Side-chain replacements in a minibinder against type III pantothenate kinase

The starting design was a 69-residue minibinder, two helices joined by a flexible loop, modelled against type III pantothenate kinase, an enzyme of bacterial coenzyme A synthesis.

Target sequence: MILELDCGNSLIKWRVIEGAARSVAGGLAESDDALVEQLTSQQALPVRACRLVSVRSEQETSQLVARLEQLFPVSALVASSGKQLAGVRNGYLDYQRLGLDRWLALVAAHHLAKKACLVIDLGTAVTSDLVAADGVHLGGYICPGMTLMRSQLRTHTRRIRYDDAEARRALASLQPGQATAEAVERGCLLMLRGFVREQYAMACELLGPDCEIFLTGGDAELVRDELAGARIMPDLVFVGLALACPIE

Starting design: SEEIARLREEISLYFSMLFEIRRQMKRIEAQSGGSGDSDAELAELERAREAVRAKYQAVKREYVEALEQ

Co-folded model of the target and the binder:
């Protein structure tokens, strides 16, 4: 079995797979300590290999690797930046400055689609990347996701306070808000949906109408109906990780 | 480098052309009200858009290849 990790700035996503991609366990952790607790409960699984991608510092990544190698009899493979992978060419001026999670996701998308594609990750931050049919990464966009938009409004204003139940009720409609929770939640969702619609229009202009659309990240379902025919693939980064760090 | 800067200028040019063509198509569609009277003009603009898109993608490929060297 293979342990795979996507180590983001806010969350660590992990799974244990059997064969090529059959998930047998998985989870989300908000810290290295929480991750280790979750994985300790999984030590009965015959994990023999590990690969990970990290957007965190080398020191943070090395410390996590050391803890993983104490839990399981593995030598962890750590993905690194590249100019090319699996027929995809990195379009950033300095390829090392493209987030590794973005790189692996866009490589995976083109690998799966074998044609032009648009990749949108609806996480804490929202990222969008365009890949031409010939594998050239055209570049992309970054903006705040729902989590960041909410937290910044709460941090920078005194009057924006409401609980999670109010937030959930607010998103049942997009009518003009008659309460603070409604105004904030619906405004942020409209910004997100407007961005996604514009990314689709951009992809049509730059890539043509026959591009494949991939959605990933925790908020993908909030925008699914904006993009007919889009593929939601929560594990897209792990597909790219398998290409960057192949194991027997 | 001077080659990379030149390629960036060409990329910017073709990008601007694509968005100008998009604006022109929208103007014509709004003026016609969807009647189809402007179908030949829209077809010409669509062909122009496809040609400029191909140039945009080709210059992007050249740019990425230059970065790899």
């Amino acid at each position: 079995m293979i342990l795979e990790l996507d180590c983001g700035n806010s969350l660590i996503k992990w799974r244990v797979i059997e064969g090529a991609a059959r998930s047998v366990a998985g989870g989300l952790a908000e810290s290295d300590d929480a991750l280790v607790e979750q994985l300790t409960s999984q030590q009965a699984l015959p994990v023999r290999a590990c690969r990970l991608v990290s957007v965190r510092s080398e020191q943070e990544t090395s410390q996590l690797v050391a803890r993983l190698e104490q839990l399981f009899p593995v030598s962890a493979l750590v993905a690194s930046s590249g100019k090319q992978l699996a027929g995809v060419r990195n379009g950033y001026l300095d390829y090392q400055r493209l987030g590794l999670d973005r790189w692996l996701a866009l490589v995976a998308a083109h690998h799966l689609a074998k044609k032009a594609c648009l990749v949108i990750d609806l996480g804490t931050a929202v990222t969008s990347d365009l890949v031409a049919a010939d594998g050239v990464h055209l570049g992309g966009y970054i903006c705040p996701g729902m989590t960041l938009m909410r937290s910044q409004l709460r941090t920078h204003t005194r009057r924006i306070r409401y609980d999670d139940a109010e937030a959930r009720r607010a998103l049942a409609s997009l009518q003009p808000g008659q309460a603070t929770a409604e105004a904030v939640e619906r405004g942020c969702l409209l910004m997100l949906r407007g961005f996604v619609r514009e990314q689709y229009a951009m992809a049509c202009e730059l890539l043509g109408p026959d591009c494949e659309i991939f959605l990933t990240g925790g908020d993908a379902e909030l925008v699914r109906d904006e993009l007919a025919g889009a593929r939601i693939m929560p594990d897209l980064v792990f597909v790219g990780l398998a290409l960057a760090c192949p194991i027997e | 480098s001077e080659e990379i800067a030149r390629l960036r200028e060409e990329i910017s040019l073709y990008f601007s052309m694509l968005f100008e063509i998009r604006r022109q198509m929208k103007r014509i569609e709004a003026q016609s009200g969807g009647s189809g009277d402007s179908d030949a003009e829209l077809a010409e603009l669509e062909r122009a858009r496809e040609a400029v898109r191909a140039k945009y993608q080709a210059v992007k490929r050249e740019y990425v290849e230059a970065l790899e060297q």

The binder's first helix laid F15, F19 and R22 against a target helix bearing M202, E205 and L206. Its second helix reached further. R49, R53, Y56 and Q57 gathered around the end of that target helix, K60 and R61 met the target's L138, V136 and D134, and V64, L67 and E68 lay along the target loop that includes K83, R89 and L93.

All structures here were computed, and every statement about binding rests on a prediction for the interface rather than a measurement. Each variant was compared with the parent sequence, meaning the best design up to that point.

1. The replacement S35->T altered the loop between the binder's helices, where the serine had no lasting contact with the target. Predicted binding was essentially unchanged, and the parent sequence was kept. Threonine made no steady contact either, so its extra methyl group presumably had nothing to act on.

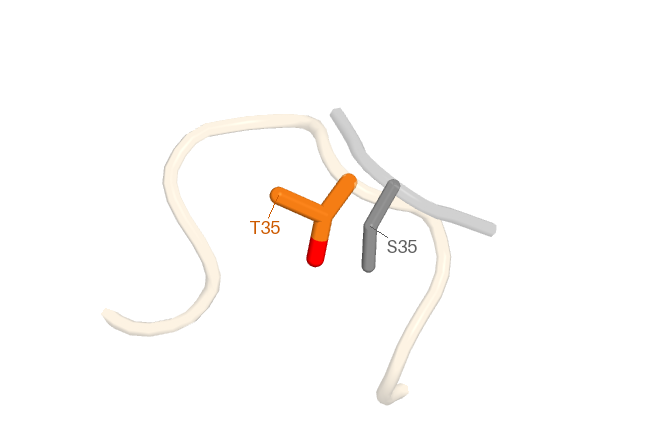
The binder replacement S35->T, with the old side chain in gray and the new one in orange; target residues, blue in these close-ups, are too distant to appear here. The close-ups each come from a single predicted structure, whose polar contacts are dashed; the text counts only contacts that most of the models share.

2. F19->Y/R53->H changed both helices. F19 had rested on the target's M202, while R53 had hydrogen-bonded to the backbone of C204 and E205 and lain against L206, L207 and G208. The variant ranked far lower and was discarded. Y19 had no steady partner, and H53 reached only L206, through packing and a backbone hydrogen bond. Elsewhere, the binder's Y63 gained contacts with the target's G91 and L93, and R61 left V136. Backbone carbonyls at the end of a helix are good acceptors for a long, positive arginine, a role that histidine probably could not fill. The loss at position 19 may have mattered too, however, and the effects could not be separated.

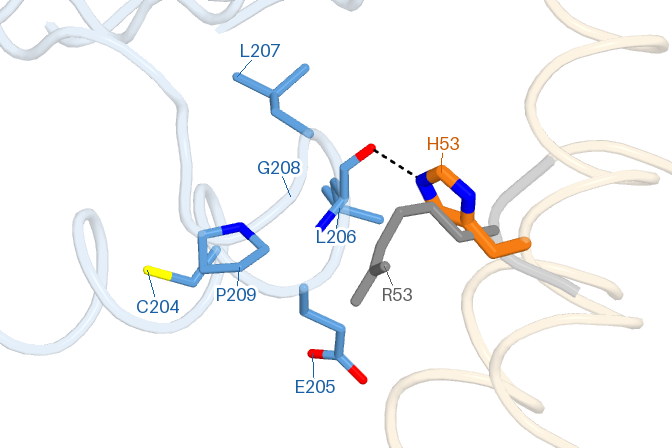
R53->H beside the target's C204, E205, L206, L207, G208 and P209.

3. In Y56->F/Q57->E, both old residues had touched the target's L206, the tyrosine by packing and the glutamine by a hydrogen bond to the backbone. Predicted binding was weaker, so neither replacement was retained. F56 still lay against L206, but E57 only grazed L206 and L207. A charged glutamate cannot donate a hydrogen bond to a backbone carbonyl, which offered a likely explanation, although removal of the tyrosine hydroxyl could also have contributed.

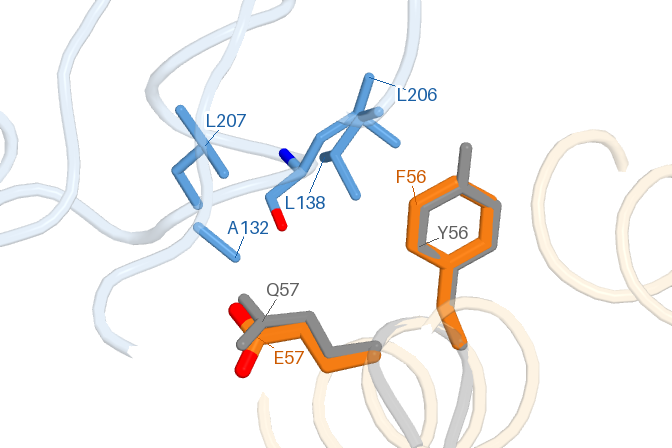
Y56->F/Q57->E with the target's A132, L138, L206 and L207.

4. L67->V shortened a side chain that had leaned on the target's L93. The variant ranked about level with the parent sequence, which stayed in place. Valine still reached L93, and the binder's E65 formed a salt bridge with the target's R89. This hydrophobic contact apparently did not need the full length of leucine.

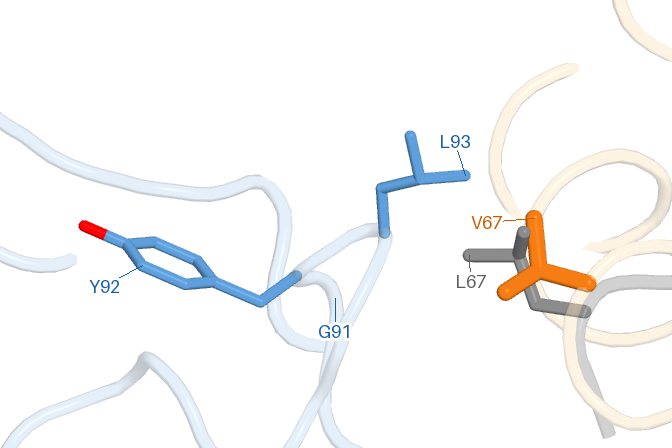
L67->V next to the target's G91, Y92 and L93.

5. Q57->Y put an aromatic ring in place of the glutamine that bonded to the backbone of the target's L206. This variant ranked lower and was set aside. Y57 packed against A132 and L207 and hydrogen-bonded to the L207 backbone, while the binder's Y56 gained contact with L138. The added contacts did not explain the decline, though a bulky, rigid ring may have fitted this spot less comfortably than a slender chain.

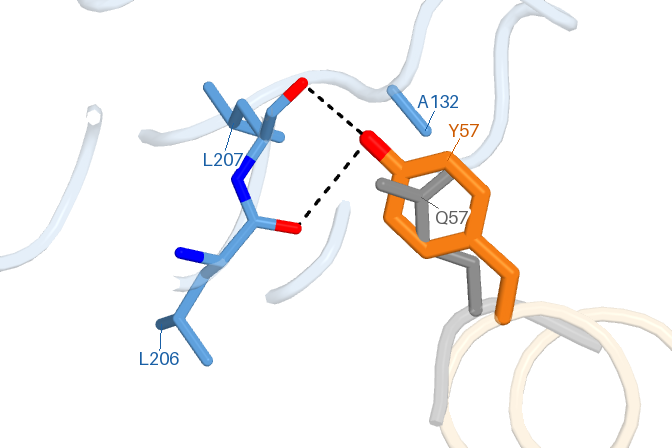
Q57->Y with the target's A132, L206 and L207.

6. R22->Q removed a positive charge from a residue that had lain against the target's E205. The ranking hardly moved, and the parent sequence remained. Glutamine kept the packing and added a hydrogen bond to E205, suggesting that a fairly long polar side chain could serve here without being charged.

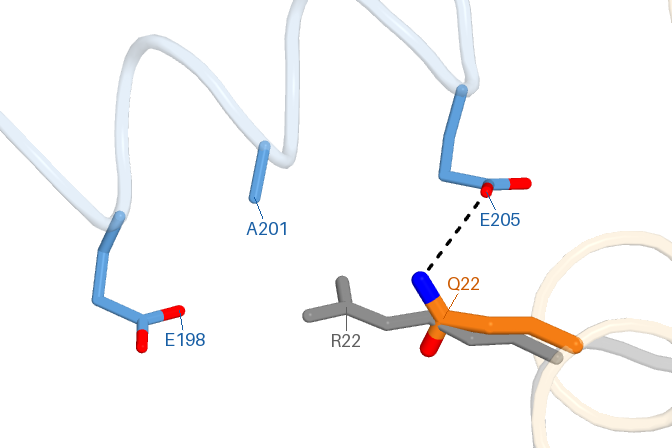
R22->Q near the target's E198, A201 and E205.

7. Y56->F/E68->R paired the loss of a hydroxyl with a charge reversal. Y56 had packed against the target's L206. E68 had formed a salt bridge with R89, packed against and hydrogen-bonded to Q84, and bonded to K83 through its own backbone. Predicted binding weakened, and the variant was dropped. F56 retained L206, whereas R68 lay against K83 and bonded to the backbone of N90 and Y92. The salt bridge was gone, as was the contact between the binder's V64 and R89. Placing a positive charge near K83 and R89 was a plausible cause, but Y56->F, also present in variant 3, was never tested alone.

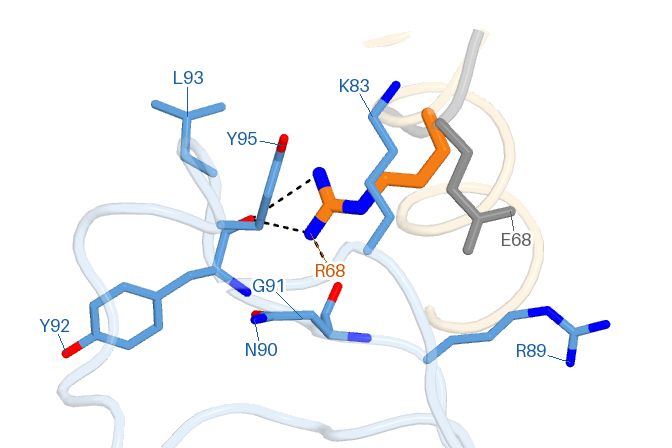
E68->R among the target's K83, R89, N90, G91, Y92, L93 and Y95.

8. R22->N/E68->A shortened both the arginine that had rested on the target's E205 and the glutamate that had engaged K83, Q84 and R89. The result ranked far below the parent sequence and was not carried forward. N22 still touched E205, but A68 kept only the backbone hydrogen bond to K83. A new salt bridge from the binder's E65 to R89 evidently did not compensate. Together with variant 7, this pointed toward a need for the glutamate at 68, although asparagine may also have been too short at 22.

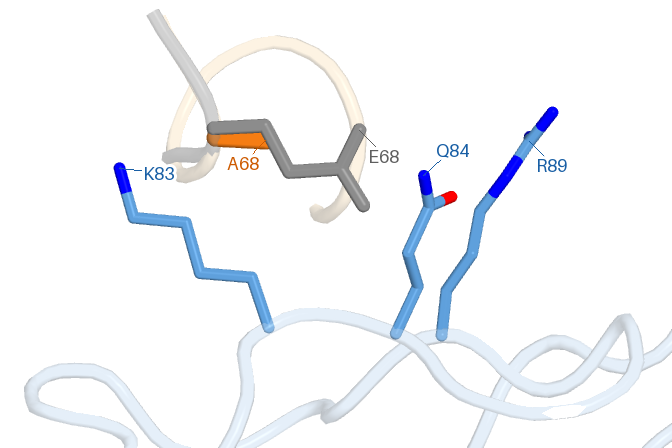
E68->A with the target's K83, Q84 and R89.

9. R61->I replaced an arginine that had formed a salt bridge with the target's D134 and packed against V136. Predicted binding stayed much the same, and so did the choice of parent sequence. Isoleucine only brushed R89, D134 and V136, while the binder's Y63 gained a hydrogen bond to the backbone of the target's G91. The salt bridge may have been worth little, as is common for ion pairs exposed to water, or the new bond may have offset its loss.

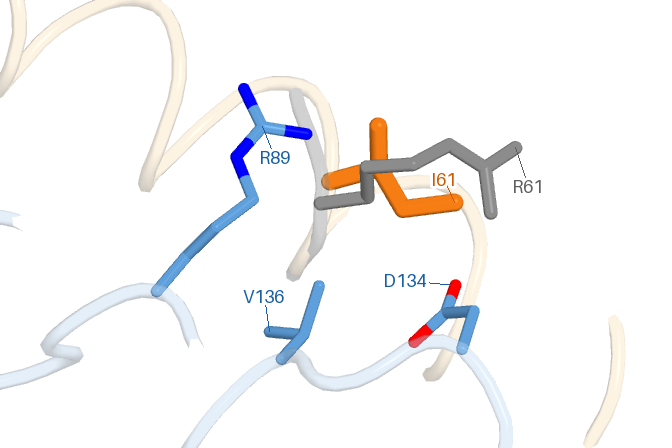
R61->I near the target's R89, D134 and V136.

10. K60->H changed a lysine that had both packed against the target's L138 and hydrogen-bonded to its backbone. The variant ranked higher and became the parent sequence. Histidine kept the packing without the hydrogen bond. Further along the binder, Y63 settled against the target's G91 and bonded to its backbone, and E65 paired with R89. A shorter, largely neutral side chain may have been easier to bury beside a leucine. Similar contacts from Y63 or E65 had appeared in earlier variants without a gain, so they were not a clear explanation.

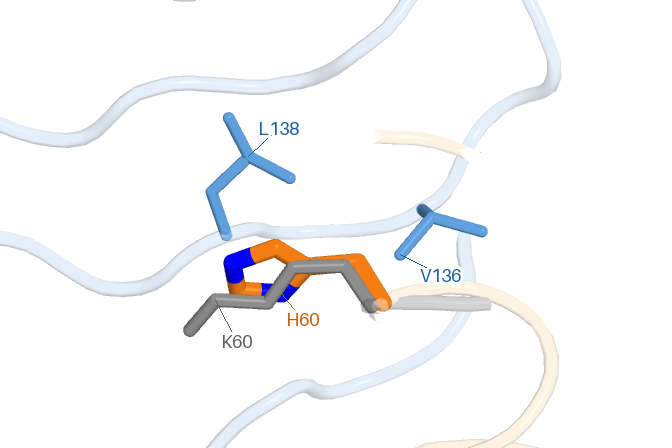
K60->H beside the target's V136 and L138.

11. R8->F/F19->P altered the first helix. In the new parent sequence, R8 lay against the target's L93, and F19 against M202 and E205. Predicted binding was much weaker, and both replacements were abandoned. F8 found no steady contact, and P19 scarcely reached E205. The binder's F15 also lost M202, and R22 gave up its salt bridge to E198 and its packing on E205. New bonds from R22 to E205 and from H60 to the L138 backbone did not make up the difference. Proline lacks the amide hydrogen that a helix needs, so it may have distorted this one as well as removing a ring from M202. The share due to R8->F remained unknown.

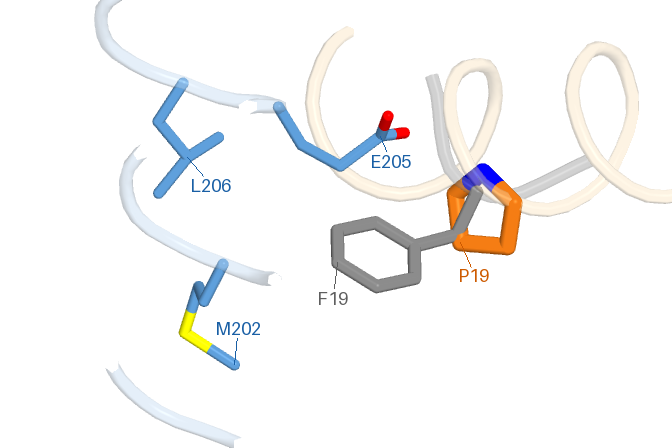
F19->P with the target's M202, E205 and L206.

12. Q57->K/E65->D changed the glutamine bonded to the backbone of the target's L206 and the glutamate paired with R89. The variant ranked neither clearly higher nor clearly lower, and was not adopted. K57 packed against L207 and bonded to its backbone instead, while D65 preserved the salt bridge. Lysine, like glutamine, is a flexible hydrogen-bond donor, which may be why this pair was tolerated when variants with glutamate or tyrosine at 57 were not.

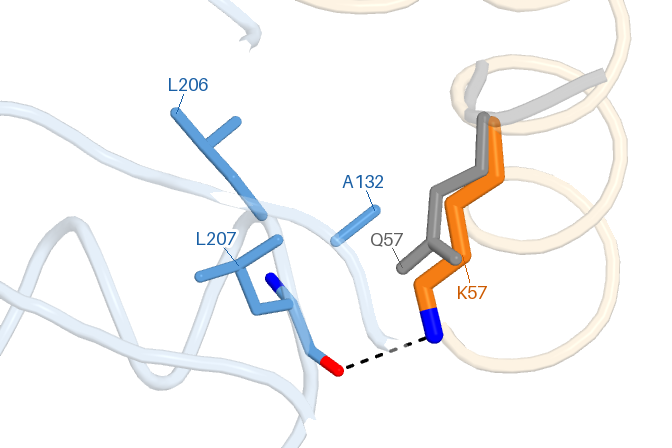
Q57->K with the target's A132, L206 and L207.

13. E65->F exchanged the acidic partner of the target's R89 for an aromatic ring. No appreciable change in predicted binding followed, and the parent sequence stood. F65 made only glancing contact with R89, and the binder's R61 shifted its packing from V136 to D134. The salt bridge from position 65 thus seemed dispensable, perhaps because the binder's E68 could also serve R89.

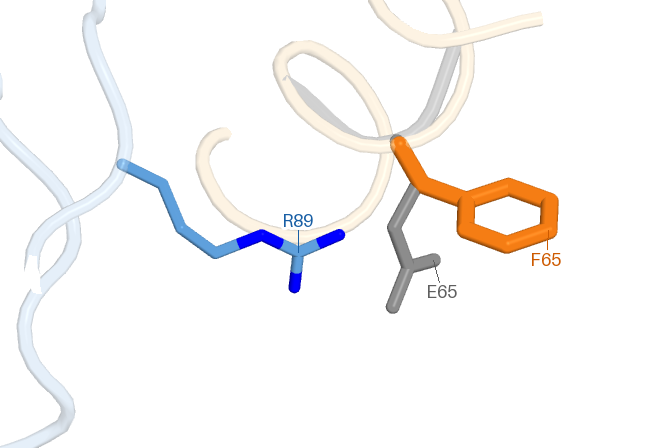
E65->F beside the target's R89.

14. H60->Q replaced the histidine lying against the target's L138. The two designs ranked about equally, and histidine was retained. Glutamine packed against L138 as well. The earlier gain over lysine therefore seemed not to require a ring, and was consistent with a preference for a medium-sized, uncharged residue.

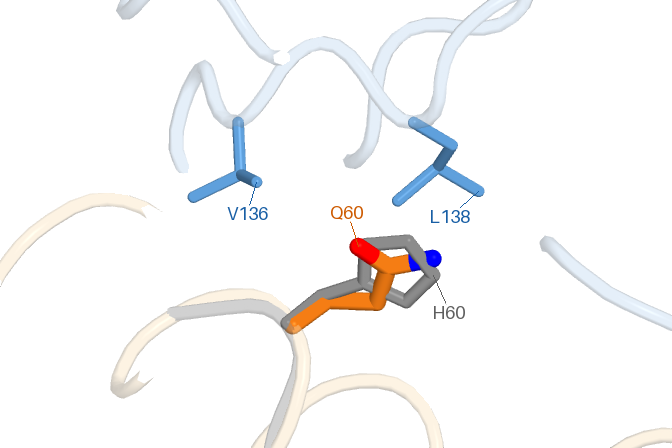
H60->Q beside the target's V136 and L138.

15. E65->D/L67->K changed the glutamate paired with the target's R89 and the leucine resting on L93. Predicted binding was stronger, and this variant became the parent sequence. D65 kept the salt bridge. K67 still packed against L93 and also hydrogen-bonded to the backbone of N90 and Y92. Elsewhere, the binder's R22 formed a salt bridge with the target's E205, while F19 and R49 lost their contacts with that residue. Lysine seemed well suited to the loop, offering a hydrocarbon stem to the leucine and an amino group to the backbone carbonyls. Since E65->D had brought no gain in variant 12, K67 was the likelier contributor, but it was not tested alone.

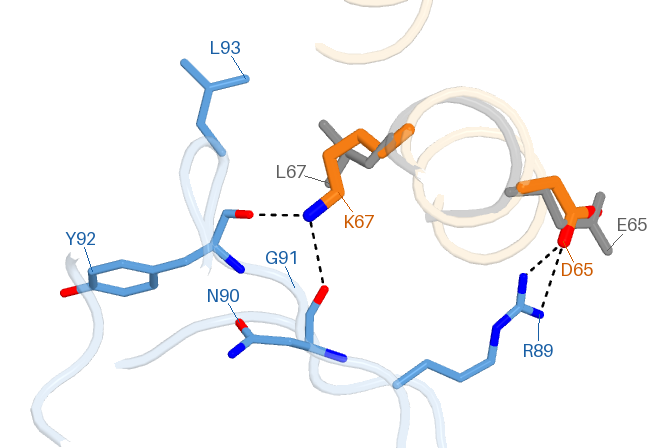
E65->D/L67->K along the target's R89, N90, G91, Y92 and L93.

The best design was variant 15, carrying K60->H/E65->D/L67->K. It ranked far higher than the starting design, and its interface was predicted with confidence.

Final design: SEEIARLREEISLYFSMLFEIRRQMKRIEAQSGGSGDSDAELAELERAREAVRAKYQAVHREYVDAKEQ

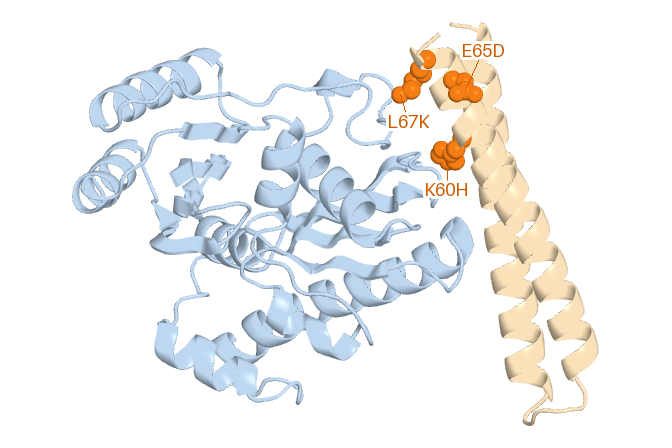
The whole final complex, with the target in pale blue, the binder in pale orange and the side chains that differ from the start as orange spheres.

The predictions favored a binder that covered the target's M202 and L206 with aromatic side chains, here F15, F19 and Y56, and offered flexible hydrogen-bond donors to the backbone at the end of that helix, here R53 and Q57. They favored histidine or glutamine over lysine at binder position 60, beside the target's L138. Along the target loop from R89 to L93, the preferred arrangement had Y63 and K67 bonding to the backbone, V64 supplying hydrophobic contact and an acidic E68 facing R89. Binder positions 35, 61 and 65 tolerated the replacements tried, and position 22 accepted glutamine.

The clearest single replacement to avoid was tyrosine at 57. Weaker predicted binding also accompanied tyrosine or proline at 19, histidine at 53, glutamate at 57 and loss of the acid at 68, as well as phenylalanine at 8 or 56 and asparagine at 22, though all of these were seen only in pairs.